# Side-chain replacements in a minibinder against a DUF1843 protein

The target was a bacterial DUF1843 domain-containing protein, or possibly one domain of it.

Target sequence: METSELAKILVALGCPSEKSSEMAAQLDKRAKQLAEQKSRAYDEALQHLLQLMKQGWAAQDRSQ

Its site was largely helical, with a nonpolar patch formed by M23, L27, L49, L52, M53 and W57, the basic side chains of K19 and R30, and a loop from G14 to P16. The binder, 87 residues long, met this surface with its third and fourth helices and the loop between them.

Starting binder sequence: QQQLQQLLQGLSEEEQIAVLKQRLEEMFREFERRMPKRYRRRVRRLKRNFQRVINNQVDDAGTYFLLLLYAEPILQNMLAQAEHDNQ

Computed backbone of the complex, before any changes:
Amino acid sequence: METSELAKILVALGCPSEKSSEMAAQLDKRAKQLAEQKSRAYDEALQHLLQLMKQGWAAQDRSQ
Amino acid sequence: QQQLQQLLQGLSEEEQIAVLKQRLEEMFREFERRMPKRYRRRVRRLKRNFQRVINNQVDDAGTYFLLLLYAEPILQNMLAQAEHDNQ
């Protein structure tokens, strides 16, 4: 997934826009590492990490 | 971030997780103390959510580190909003 698309997803999850590109790069890097370590597709590893981040933020998300 | 990564170098994965756990506790404690009283419950709830996710679904230091990096800017943004609301 393009880093710019990841940054938009992170902003939607509550990441400040000025930090979103840096966080997207870290997320992309970790997804690649995790996919290699677990012998899984990048998309599967990325979806796993995004779900963890969404679950961690869930209490804030409810206050929309 | 680089400072934390340097601290983790040379540690076993279990030692890295212990350091990251202590760092997460310290970060949330600091932000809870700085928040206006009405926001402190939100900070504690966010901490519980991250701790639940980490304890149940995270078994490696790298993913733990990613989640720590993710939580900090969110807390900083929440604090900035809380301070603006108090003006």
């Amino acid at each position: 997934m393009e880093t710019s698309e990841l940054a938009k997803i992170l902003v939607a999850l509550g990441c400040p826009s000025e930090k979103s590109s840096e966080m997207a790069a870290q997320l992309d890097k970790r997804a690649k590492q995790l996919a290699e370590q677990k012998s899984r597709a990048y998309d599967e590893a990325l979806q796993h990490l995004l779900q963890l981040m969404k679950q961690g933020w869930a209490a804030q998300d409810r206050s929309q | 971030q680089q400072q934390l990564q340097q601290l983790l170098q040379g540690l076993s994965e279990e030692e890295q997780i212990a350091v990251l756990k202590q760092r997460l506790e310290e970060m949330f404690r600091e932000f809870e103390r700085r928040m206006p009283k009405r926001y402190r419950r939100r900070v504690r709830r966010l901490k519980r959510n991250f701790q639940r996710v980490i304890n149940n679904q995270v078994d490696d230091a790298g993913t733990y580190f990613l989640l720590l990096l993710y939580a900090e800017p969110i807390l900083q943004n929440m604090l900035a909003q809380a301070e603006h609301d108090n003006q």

All structures were predicted, and every effect came from comparing modelled interfaces rather than from measurement. Each mutant was built on the best design so far, called the baseline, and judged against it.

## Y70G

What Y70G did, in essence, was boost predicted binding. In binder helix 4, the tyrosine had rested against target L10, M23 and M53 and hydrogen-bonded to the L13 backbone. Glycine instead made a backbone hydrogen bond to target W57, which binder F50 now also touched, while binder T63 lost its bond to target R30. Removing the ring may have let the helix settle differently. This mutant became the baseline.

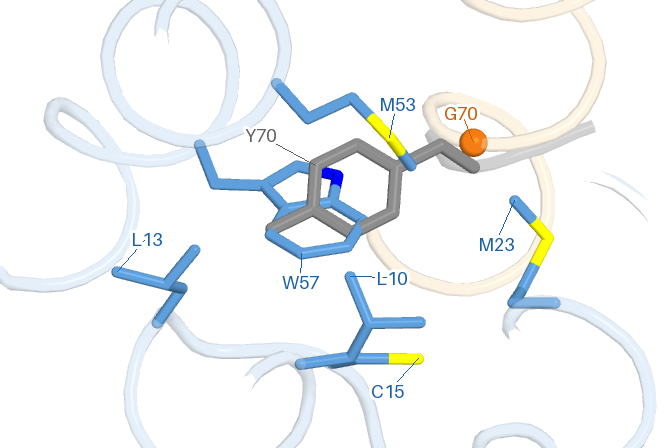
Y70G, with the old side chain in gray, the new residue in orange, and target residues including L13, M23, M53 and W57 in blue. Here and below, any dashes link polar atoms that lie close in one sampled model; some don't hold up in repeat predictions, and the text doesn't count them.

## R42K and D60L

The binder with R42K and D60L was predicted to underperform the baseline by far. Binder R42 had no lasting target contact, whereas D60, in the loop, had formed a salt bridge with target R30. The mutant could not be placed reliably. Loss of the acid was the likelier cause, though neither replacement was tested alone.

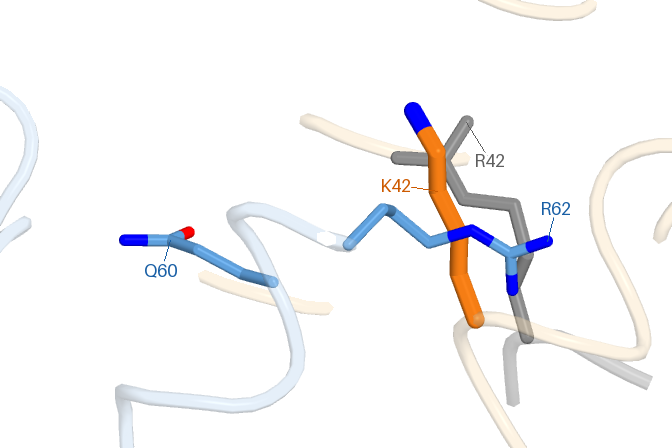
R42K overlaid on the baseline pose, with target Q60 and R62.

## D60F

For modelled binding to the target, D60F was harmful. The phenylalanine lay against target Q33, L34 and Q37 but could not pair with R30. Binder Q57 also lost its hydrogen bond to target Q55, and binder L67 left target L52 and M53. The new packing apparently did not repay these losses.

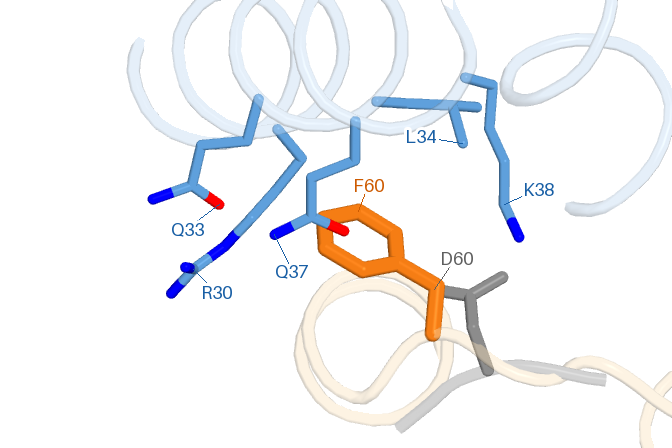
D60F with target R30, Q33, L34 and Q37.

## D60Q and G70V

The D60Q and G70V replacements seemed to hurt predicted binding badly, and no dependable complex emerged. Glutamine removed the charge facing target R30, while valine put a branched side chain where the binder's backbone had bonded to target W57. Either could have been responsible.

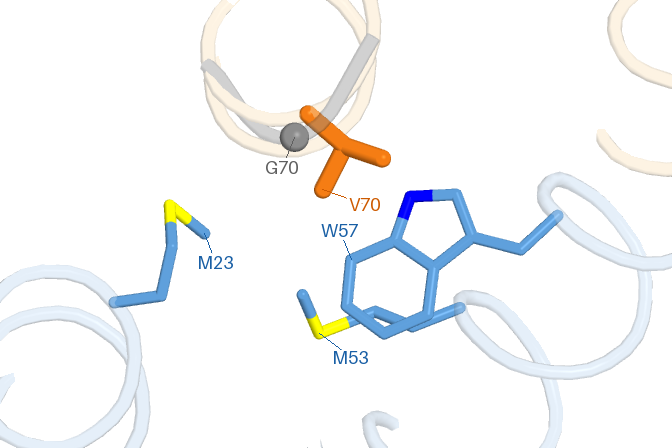
G70V overlaid on the baseline pose, with target M23, M53 and W57.

## D60L and G62Q

What D60L and G62Q did was sharply reduce computed binding, leaving the binder's position uncertain. Both lay near target R30, which binder D60 had paired with and G62 had grazed. Leucine could not keep the salt bridge, and glutamine may have added crowding.

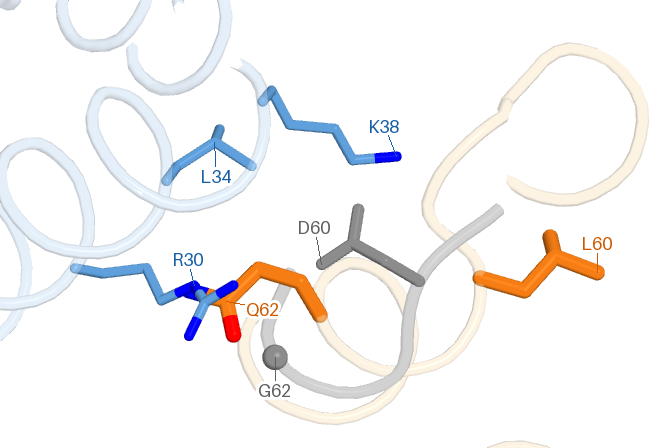
G62Q and D60L overlaid on the baseline pose, with target R30, L34 and K38.

## L67W

The binder with L67W fell far short of the baseline in predicted binding. The leucine, in helix 4, had fitted against target L52 and M53. Tryptophan gave no trustworthy arrangement, which suggested that this nonpolar spot had no room for an indole ring.

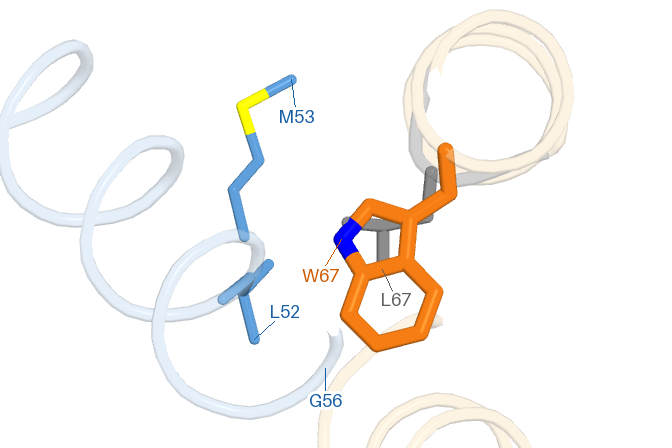
L67W with target L52, M53 and G56.

## I74H

For expected binding, I74H was detrimental. The isoleucine, in helix 4, had touched target P16, W57 and Q60, whereas histidine kept only W57. A polar ring probably suited this surface less well than a compact aliphatic group.

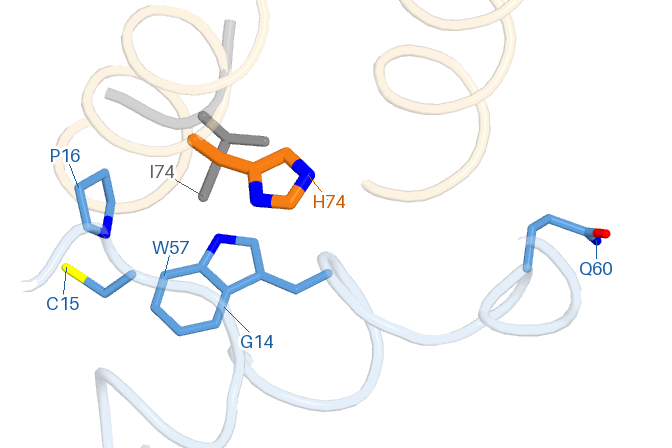
I74H with target P16, W57 and Q60.

## N49R and N77G

The N49R and N77G replacements appeared to hurt modelled binding. Binder N49, in helix 3, had hydrogen-bonded to the backbone of target Q55 and G56 and touched A59, but arginine only brushed G56. Glycine gave up binder N77's contact with target P16, and binder I74 lost target Q60. Both helices thus shed contacts, and the cost could not be divided between them.

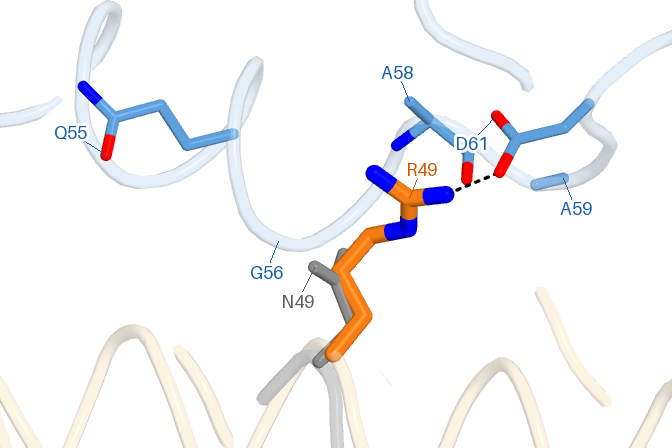
N49R with target Q55, G56 and A59.

## T63Y and G70V

What T63Y and G70V did was greatly weaken predicted binding, with no reliable placement of the binder. Binder T63 had sat against target L49, and binder G70 against target W57. Added bulk at either point may have pushed helix 4 away; valine was again not tested alone.

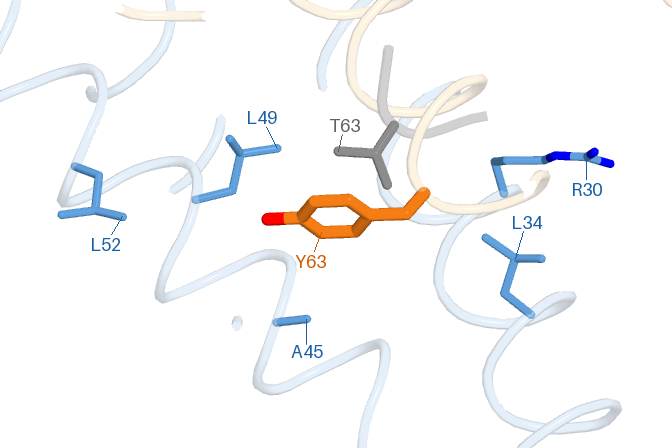
T63Y with target R30, L34, L49 and L52.

## R41Y and D59L

The binder with R41Y and D59L trailed the baseline by a wide computed margin and had no convincing bound arrangement. Binder R41 had made no steady contact, and D59 had only skimmed target K38, so the contacts did not explain the result.

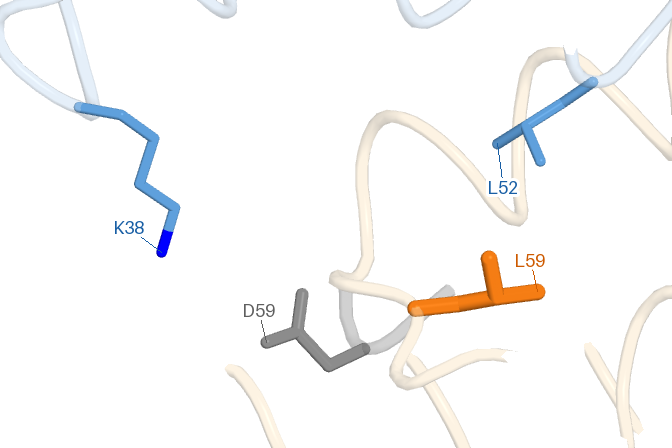
D59L with target K38 and L52.

## R45M and L67P

For predicted binding, R45M with L67P was very harmful, and the complex was left undefined. Binder R45 had scarcely reached target A59, whereas binder L67 had covered target L52 and M53. Proline lacks an amide hydrogen and may have distorted helix 4 there, although its effect was not isolated.

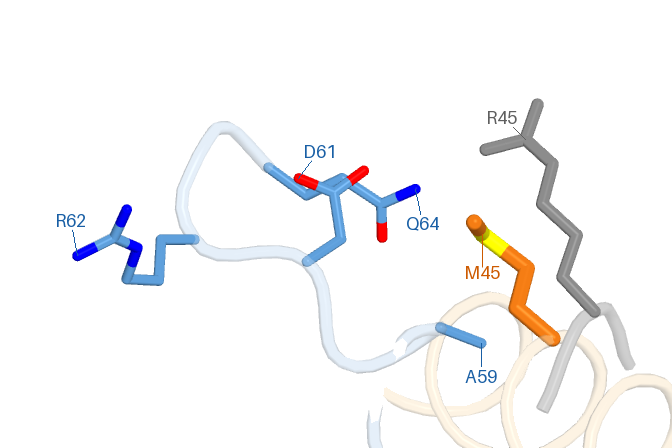
R45M with target A59, D61 and R62.

## R38K and I74V

The R38K and I74V replacements seemed to help predicted binding. Binder position 38 made no steady contact with either side chain. Valine at 74 kept target W57 and Q60 and let go of P16. The position stayed aliphatic, but the contacts offered no clear reason for the gain. Both replacements entered the baseline.

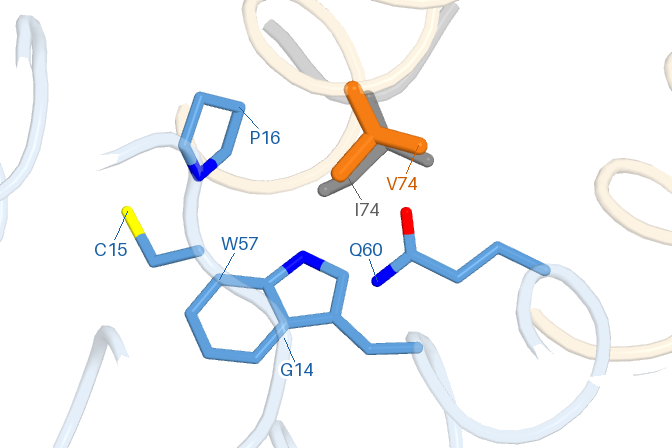
I74V with target P16, W57 and Q60.

## P73E and Q76E

What P73E and Q76E did was cut modelled binding steeply. Binder P73 had leaned on target P16 and K19, and glutamate retained only K19. Binder position 76 lost its faint touch on that lysine. Neither acid formed a salt bridge, so little seemed to offset the lost packing.

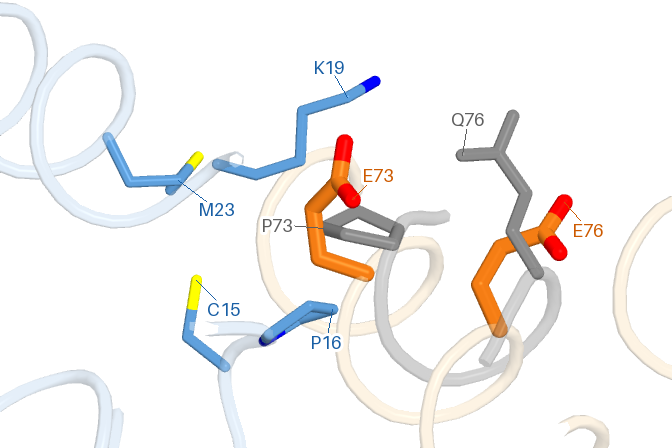
P73E and Q76E with target C15, P16 and K19.

## G70Y, P73E and Q76E

The binder with G70Y, P73E and Q76E was predicted to outbind the baseline. The restored tyrosine hydrogen-bonded to the backbone of target L13 and nestled among L13, M23, M53 and W57. Binder E73 met target C15 and K19, while binder E76 stayed free. Binder T63 regained its hydrogen bond to target R30, and binder N77 gained one to the target G14 backbone. Binder N49 traded its hydrogen bonds and its contact with target A59 for packing against G56.

Only the tyrosine separated this mutant from the previous one, so it accounted for the rescue. Since removing it had helped the starting design, its value evidently depended on its neighbours: perhaps the helix seated the ring better without P73, or with the smaller V74. All three replacements were carried forward.

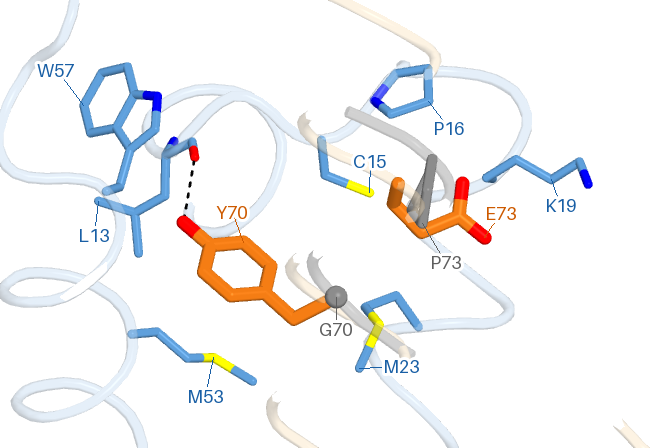
G70Y and P73E with target L13, C15, K19, M23, M53 and W57.

## V53R and V74Y

For computed binding, V53R with V74Y was severely damaging. Binder V53 had touched target L52 and Q55, and arginine kept only Q55. Tyrosine at 74 reached target G14 as well as W57. Binder Y70 and E73 gained contacts, but N49 and F50 lost target G56, and binder L66 lost target M23. The larger side chains may have eased helix 3 off the surface.

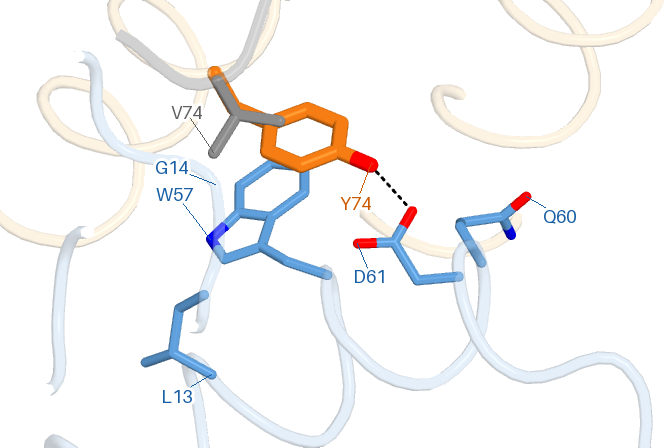
V74Y with target L13, G14 and W57.

## D60M

The D60M replacement seemed to hurt predicted binding greatly. Methionine lay along target L34, Q37 and K38 in place of the salt bridge to R30. Binder T63 also lost its bond to that arginine, and binder L66 and Y70 lost target M23. As with phenylalanine, the losses spread, suggesting that the aspartate helped to position helix 4.

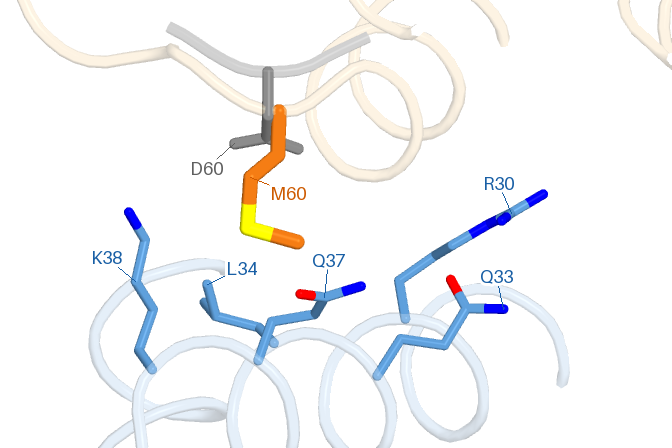
D60M with target R30, L34, Q37 and K38.

## L66Y and E73L

What L66Y and E73L did was lower expected binding drastically. Binder L66 had spanned target M23, Q26, L27, R30, L49 and M53. Tyrosine added a hydrogen bond to the target M23 backbone but gave up R30 and L49, and leucine at 73 exchanged target C15 for M23. Binder L67 and L69 also lost packing, consistent with a ring too large for position 66, though E73L may have contributed.

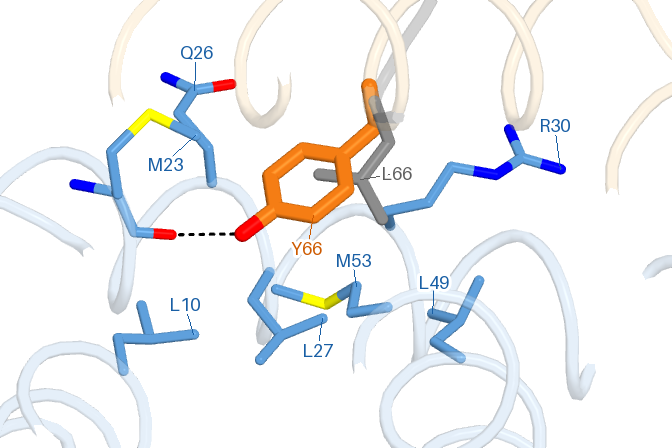
L66Y with target M23, Q26, L27, R30, L49 and M53.

## R41D

The binder with R41D roughly matched the baseline in predicted binding. Neither side chain at this helix 3 position held a target contact, which probably explained why reversing the charge mattered so little. The replacement was not kept.

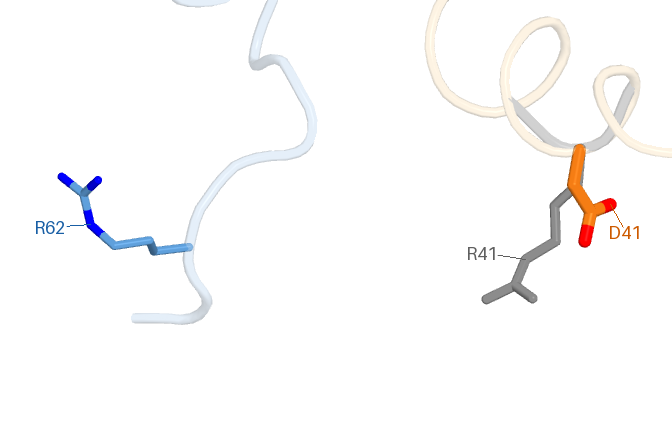
R41D with target R62.

## The final design and the target's preferences

The best design came from the G70Y, P73E and Q76E mutant. It differed from the start by R38K, P73E, I74V and Q76E, and it was predicted to bind far better, through a confidently modelled interface.

Final binder sequence: QQQLQQLLQGLSEEEQIAVLKQRLEEMFREFERRMPKKYRRRVRRLKRNFQRVINNQVDDAGTYFLLLLYAEEVLENMLAQAEHDNQ

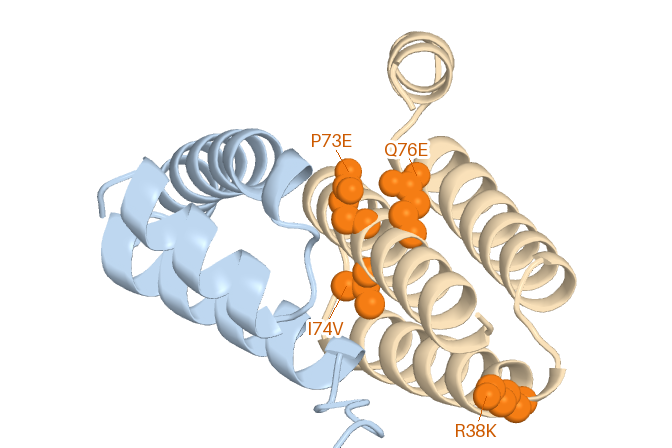
The final complex, with the target in pale blue, the binder in pale orange and side chains that differ from the start as orange spheres.

The predictions favored a binder that met target R30 with an aspartate at position 60, supported by a hydrogen bond from binder T63. Along helix 4, leucines at 66, 67 and 69 covered the nonpolar patch, and a small aliphatic residue at 74 lay against target W57. Tyrosine at 70, bonded to the target L13 backbone, was favored in the company of binder E73, V74 and E76, although glycine did better in the starting context. At the edges, binder N77 held the target's G14 to P16 loop, while binder N49, F50, V53 and Q57 lined target L52, Q55 and G56.

The predictions disfavored nonpolar replacements for binder D60, tryptophan at 67, histidine at 74, and the glutamates at 73 and 76 without Y70. Larger side chains at binder 53, 63, 66 or 74, proline at 67 and valine at 70 also appeared best avoided, though each was seen only alongside another replacement.